# Reshaping a minibinder against a nuclear transport factor 2 family protein

The target was a nuclear transport factor 2 family protein from Paraburkholderia. Its binding site lay mostly on beta strands and mixed nonpolar side chains with charged ones.

Target sequence: MSSALEVGSAFMTCLAQHDVNGALTMCAPHCSIQIVPLALEGAIHVEGRAFFENWFHAFPDLSLTTRRMFATRDDVVAVETSFDGTQANAFLGAINQEKHVDLDEAWLLRVNADYIENVKLRWCQNQLYRRLAVRRLDRVTITT

Starting minibinder, 63 residues: QDRSDPENMTHEELAEIFNMLFSGGPESEDLTVADILKVPEEDLREFLLDIAPEAVEEYLESQ

Every structure and binding effect here was predicted from modelled interfaces, and none was measured.

## Round 1: position 47

With phenylalanine 47 changed to histidine, predicted binding went down sharply. The phenylalanine, in binder helix 3, had rested against target Phe70, Ala78, Glu80 and Ala106, but the variant could not be placed reliably. Histidine's smaller, polar ring probably suited that largely nonpolar patch poorly. The starting design stayed.

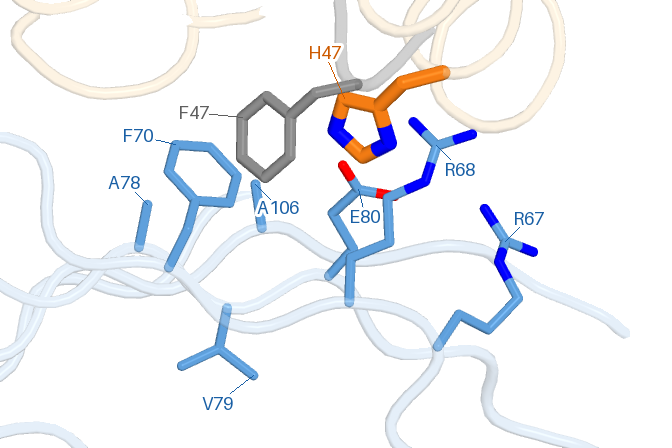
Phenylalanine 47 (gray) to histidine (orange), with target residues including Phe70, Ala78, Glu80 and Ala106 in blue. Only one of the repeated predictions is pictured each time, with dashes for its possible hydrogen bonds; only those that persist from model to model count as bonds in the text.

## Round 2: positions 22, 27 and 54

When phenylalanine 22 to tyrosine, glutamate 27 to aspartate and glutamate 54 to leucine were introduced, modelled binding was greatly weakened, and they were dropped.

Binder Phe22, in helix 1, had contacted target Ala106, Leu108, Lys120 and Arg122, while binder Glu27 (loop) and Glu54 (helix 4) made little contact. Burying tyrosine's hydroxyl may have been costly, but no dependable complex emerged to show it.

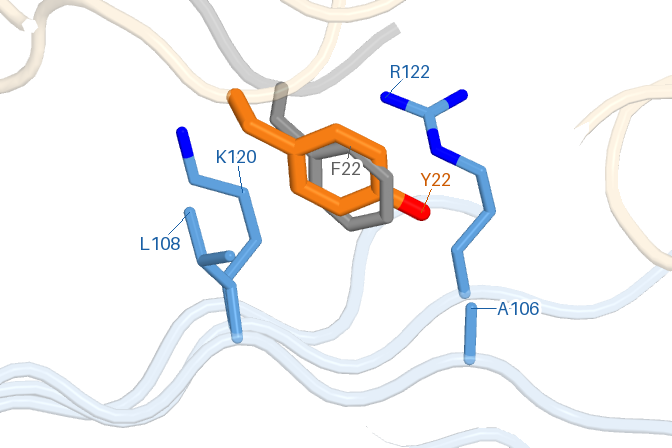
Phenylalanine 22 to tyrosine, with target Ala106, Leu108, Lys120 and Arg122.

## Round 3: positions 22, 46 and 54

Phenylalanine 22 to leucine, glutamate 46 to lysine and glutamate 54 to aspartate were together detrimental to predicted affinity and were not kept.

The variant's placement was uncertain. Binder Glu46, in helix 3, had formed a salt bridge with target Arg68, which a lysine would tend to repel. Leucine also offered less surface than the ring at 22, so either could have contributed.

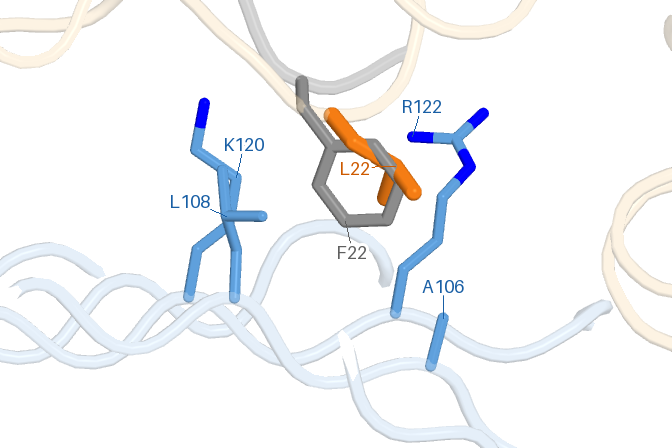
Phenylalanine 22 to leucine, with target Ala106, Leu108, Lys120 and Arg122.

## Round 4: position 35

The aspartate 35 to tyrosine variant looked like a much worse binder in the prediction and was discarded. The aspartate, in binder helix 2, had lain against target Arg73 and paired with its charge. A bulky, neutral tyrosine cannot form that salt bridge, perhaps explaining why no convincing binding mode appeared.

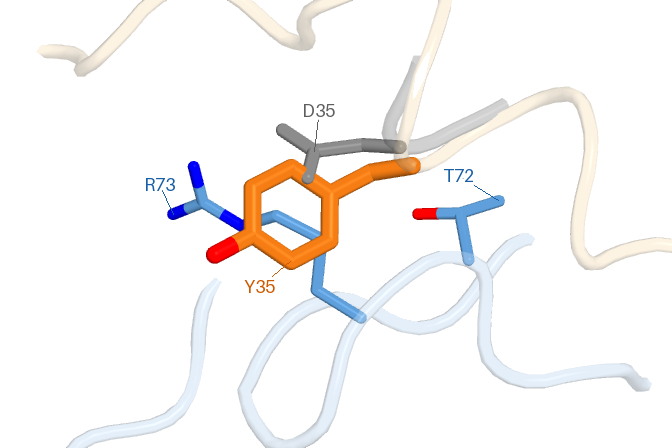
Aspartate 35 to tyrosine, with target Thr72 and Arg73.

## Round 5: position 57

There was reason to expect that glutamate 57 to leucine made binding neither stronger nor weaker. Neither side chain at this helix 4 position consistently reached the target, so losing the charge presumably mattered little. The starting design remained the best so far.

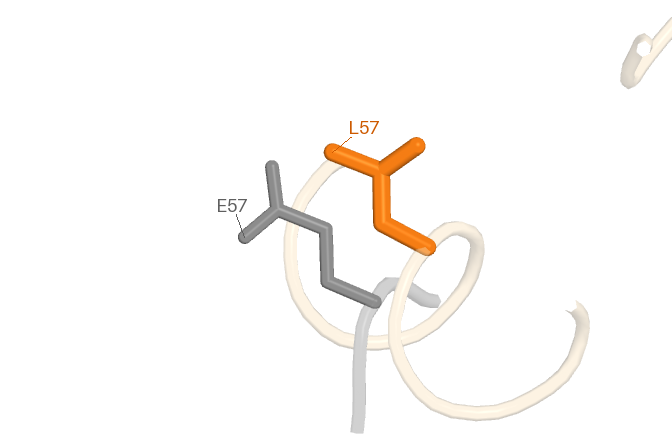
Glutamate 57 to leucine, with no target residue near enough to draw.

## Round 6: positions 28, 34 and 51

With serine 28 to aspartate, alanine 34 to glutamate and isoleucine 51 to valine, predicted binding went up, making this the best design so far.

In binder helix 3, the smaller valine kept isoleucine's contacts with target Glu80 and Ala106. Binder positions 28 (loop) and 34 (helix 2) had no lasting contact before or after, and binder Gly24 lost a backbone hydrogen bond to target Lys120. The contacts did not explain the gain, although extra negative charge may have complemented the site's basic residues.

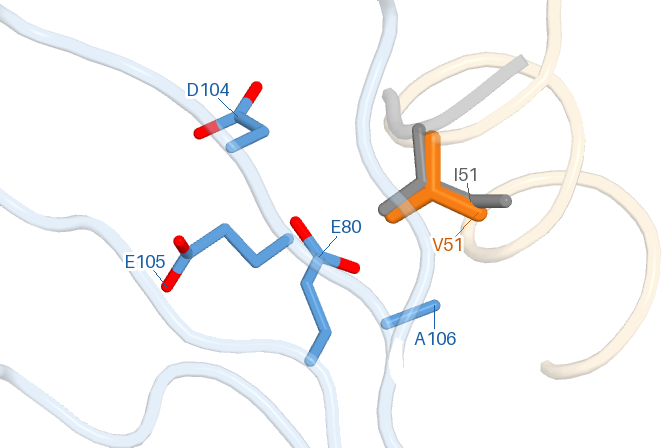
Isoleucine 51 to valine, with target Glu80, Asp104, Glu105 and Ala106.

## Round 7: position 47

When phenylalanine 47 to asparagine was introduced into this new design, computed binding was severely weakened, so phenylalanine stayed. Its ring had covered target Phe70, Ala78, Glu80 and Ala106. Like histidine, asparagine left the complex poorly defined, again suggesting that this patch needed a large hydrophobic partner.

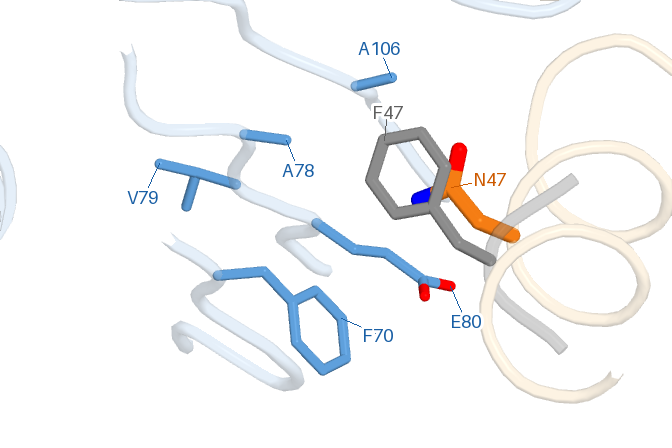
Phenylalanine 47 to asparagine, with target Phe70, Ala78, Val79, Glu80 and Ala106.

## Round 8: positions 21, 30 and 50

The predicted effect on affinity of leucine 21 to glutamine, aspartate 30 to glutamate and aspartate 50 to asparagine was strongly detrimental, and none was retained.

Binder position 21, in helix 1, traded packing against target Arg122 for hydrogen bonds. Binder loop residue Asp30 had formed salt bridges with target Arg73 and Arg110, whereas the longer glutamate only grazed Arg73. In helix 3, binder Asn50 hydrogen bonded to target Glu80, relieving a like-charge approach but giving up the salt bridge to target Arg68. The lost charge pairs plausibly outweighed the new hydrogen bonds.

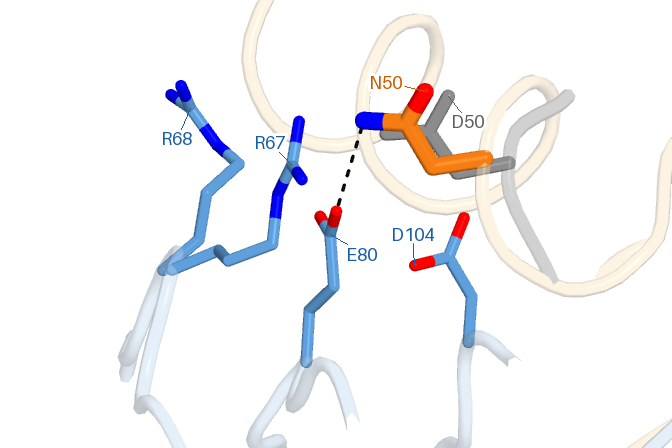
Aspartate 50 to asparagine, with target Arg67, Arg68, Glu80 and Asp104.

## Round 9: positions 18, 28 and 51

The variant with phenylalanine 18 to leucine, aspartate 28 to serine and valine 51 to leucine looked like a far poorer binder when modelled and was set aside.

Binder Phe18, in helix 1, had nestled against target Phe70, Thr72, Ala78 and Leu108. Leucine may have underfilled that space or, at position 51, fitted awkwardly beside target Glu80 and Ala106. Binder Asp28 had lacked a regular partner. With no trustworthy complex, the cause stayed open.

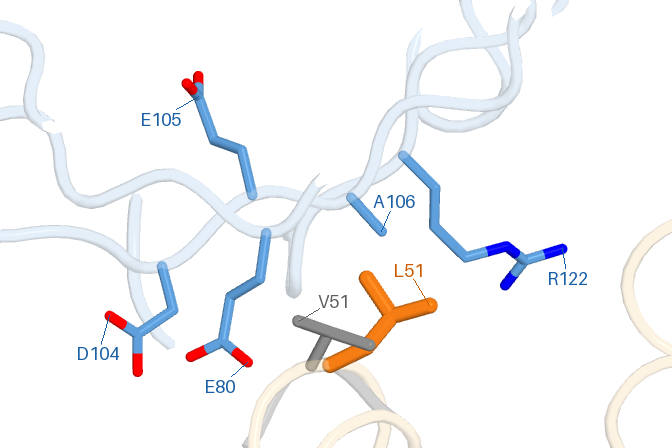
Valine 51 to leucine, overlaid on the earlier design's pose, with target residues including Glu80, Ala106 and Arg122.

## Round 10: position 54

Glutamate 54 to aspartate was expected to make binding neither stronger nor weaker and was not adopted. The glutamate had only brushed target Cys124, and aspartate brushed Cys124 and Asn126, so shortening this peripheral acid apparently cost little. Elsewhere, binder Leu44 gained contact with target Phe70.

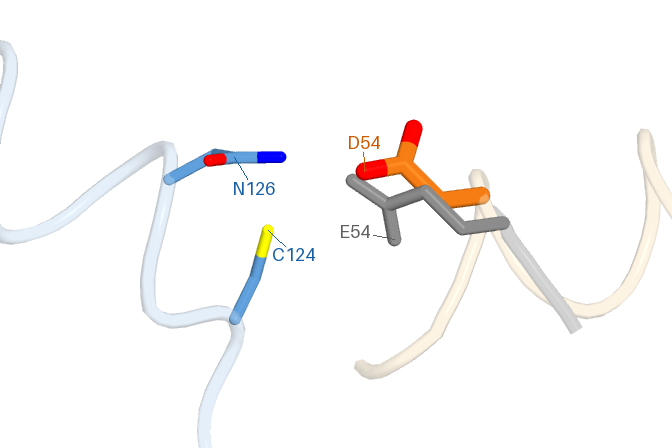
Glutamate 54 to aspartate, with target Cys124 and Asn126.

## Round 11: position 29

With glutamate 29 to proline, predicted binding stayed put, as did the best design so far. This binder loop position exchanged a salt bridge to target Lys120 for nonpolar contact with target Val76 and Leu108. Among other shifts, binder Asp28 took over the pairing with that lysine, so gains and losses may have cancelled.

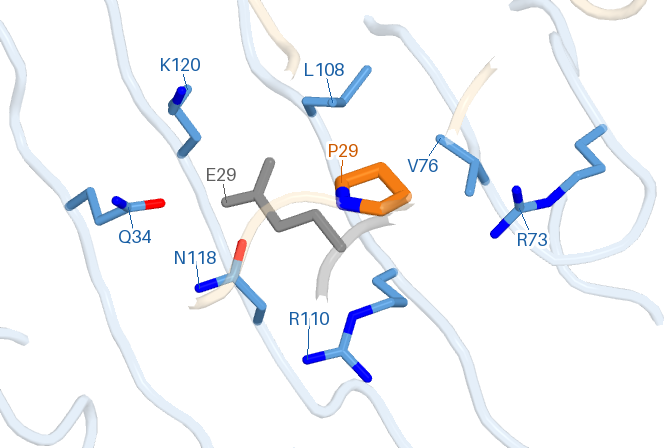
Glutamate 29 to proline, with target residues including Val76, Leu108 and Lys120.

## Round 12: position 21

When leucine 21 to lysine was introduced, modelled binding was weakened, and leucine stayed. It had leaned on target Arg122. Lysine made a backbone hydrogen bond there but brought two positive charges close, and binder Phe22 lost contact with target Leu108. Repulsion and looser packing were plausible causes.

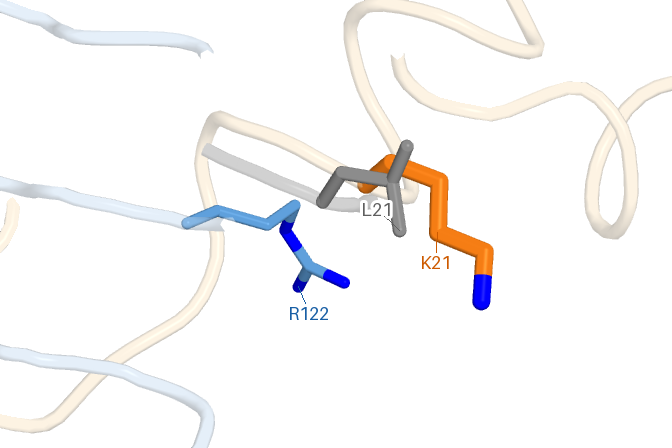
Leucine 21 to lysine, with target Arg122.

## Round 13: position 55

The predicted effect of alanine 55 to lysine on affinity was beneficial, and it was carried forward. In binder helix 4, alanine had made no consistent contact, and lysine only skimmed target Arg122.

The benefit was probably indirect. Binder Glu54 gained a salt bridge to that arginine, and binder Val51 a backbone hydrogen bond. Binder Phe22 also reached target Trp107, while losing its backbone hydrogen bond to target Lys120.

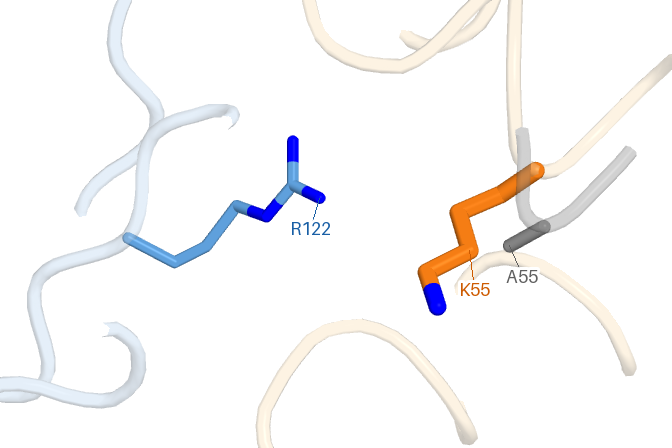
Alanine 55 to lysine, with target Arg122.

## Round 14: positions 22, 31 and 55

The variant with phenylalanine 22 to glycine, leucine 31 to tyrosine and lysine 55 to glutamine looked like a much weaker binder in the model and was rejected.

Glycine erased the ring's packing across target Ala106, Trp107, Leu108, Lys120 and Arg122, offering just a backbone hydrogen bond to Lys120. Binder loop position 31 moved from target Leu108 to Val76. Binder Gln55 still skimmed target Arg122, but the previous round's bonds to that arginine disappeared. The missing ring was a likely, though unisolated, contributor.

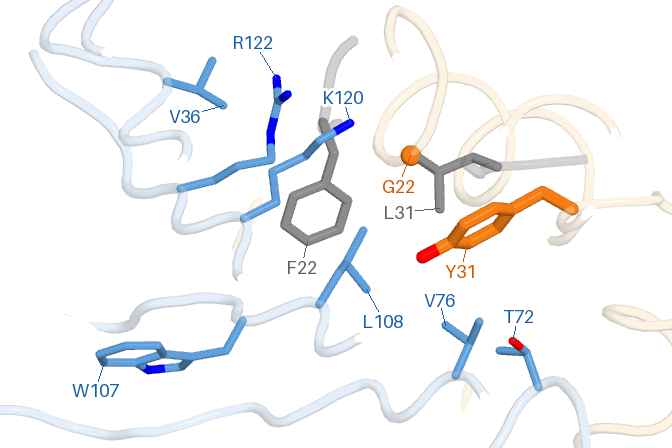
Phenylalanine 22 to glycine and leucine 31 to tyrosine, with target residues including Val76, Trp107, Leu108 and Lys120.

## Round 15: positions 28, 47 and 50

There was reason to expect that aspartate 28 to valine, phenylalanine 47 to histidine and aspartate 50 to glutamate made binding far weaker, and they were dropped.

No reliable arrangement emerged. Histidine at 47 had been damaging alone in the starting design and might have sufficed here. The other substitutions removed a charge near target Lys120 and lengthened the acid paired with target Arg68.

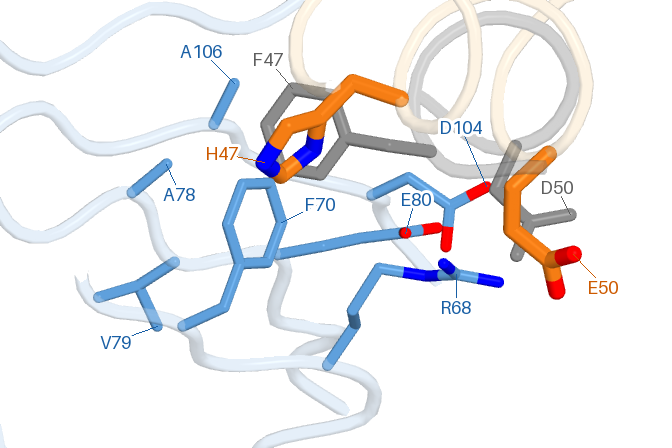
Phenylalanine 47 to histidine and aspartate 50 to glutamate, with target residues including Arg68, Phe70 and Glu80.

## Round 16: positions 21, 52 and 54

With leucine 21 to isoleucine, alanine 52 to asparagine and glutamate 54 to aspartate, predicted binding fell steeply, and the set was not kept.

All three had met target Arg122: binder Leu21 by packing, loop residue Ala52 lightly, and Glu54 through a salt bridge. Asparagine may have crowded that spot, or the shorter acid, tolerated before the bridge existed, may now have fallen short. The complex was too uncertain to tell.

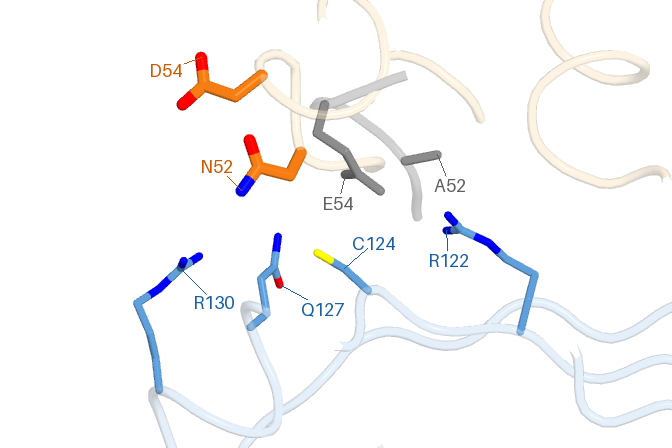
Glutamate 54 to aspartate and alanine 52 to asparagine, overlaid on the earlier design's pose, with target Arg122, Cys124, Gln127 and Arg130.

## Round 17: positions 19, 21 and 31

When asparagine 19 to glutamine, leucine 21 to isoleucine and leucine 31 to isoleucine were introduced, computed binding improved, and all were kept.

Binder Ile21 and Ile31 preserved the contacts with target Arg122 and Leu108, respectively, while position 19, in helix 1, still had no regular partner. Target Arg73 gained a backbone hydrogen bond from binder Glu29 and a salt bridge from binder Asp30. Isoleucine's branching near the backbone may have settled that loop, but no substitution was tested alone.

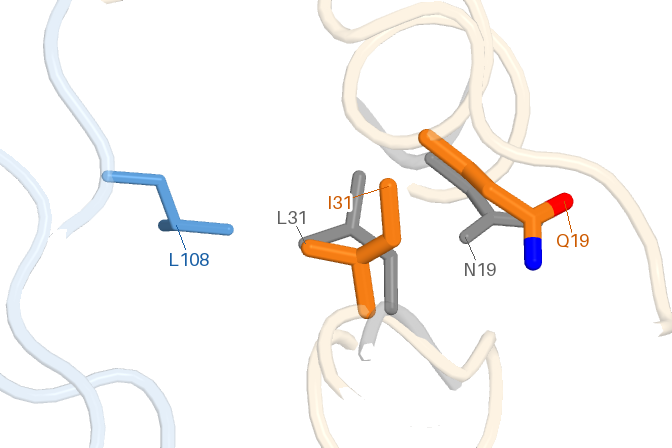
Leucine 31 to isoleucine and asparagine 19 to glutamine, with target Leu108.

## The resulting design

Round 17 gave the best design overall, predicted to bind far better than the start. It carried Gln19, Ile21, Asp28, Ile31, Glu34, Val51 and Lys55, and its interface was modelled with confidence.

Final sequence: QDRSDPENMTHEELAEIFQMIFSGGPEDEDITVEDILKVPEEDLREFLLDVAPEKVEEYLESQ

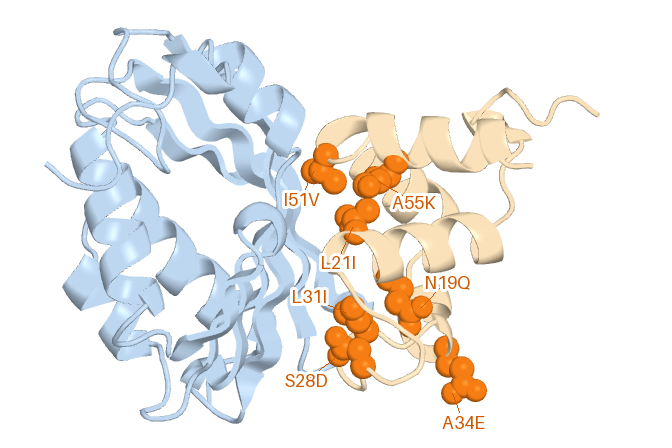
The final complex, with the target pale blue, the binder pale orange and side chains that differ from the start as orange spheres.

## What this target wants from a binder

The predictions favored phenylalanines at binder positions 18, 22 and 47, covering the patch formed by target Phe70, Ala78, Ala106 and Leu108. The evidence was cleanest at 47, since the others changed only in combinations. Around them, branched hydrophobic side chains suited binder positions 21, 31 and 51.

Acids served the basic rim. Binder Asp35 paired with target Arg73, binder Asp30 with target Arg73, Arg110 and Lys120, and binder Asp28 with that same lysine. Binder Glu46 and Asp50 met target Arg68, and binder Glu54 met target Arg122 once position 55 was lysine.

The predictions argued against polar residues at binder position 47, lysine at 21 and tyrosine at 35. More tentatively, they discouraged altering the other two rings or changing the length or charge of the acids paired with the target's arginines.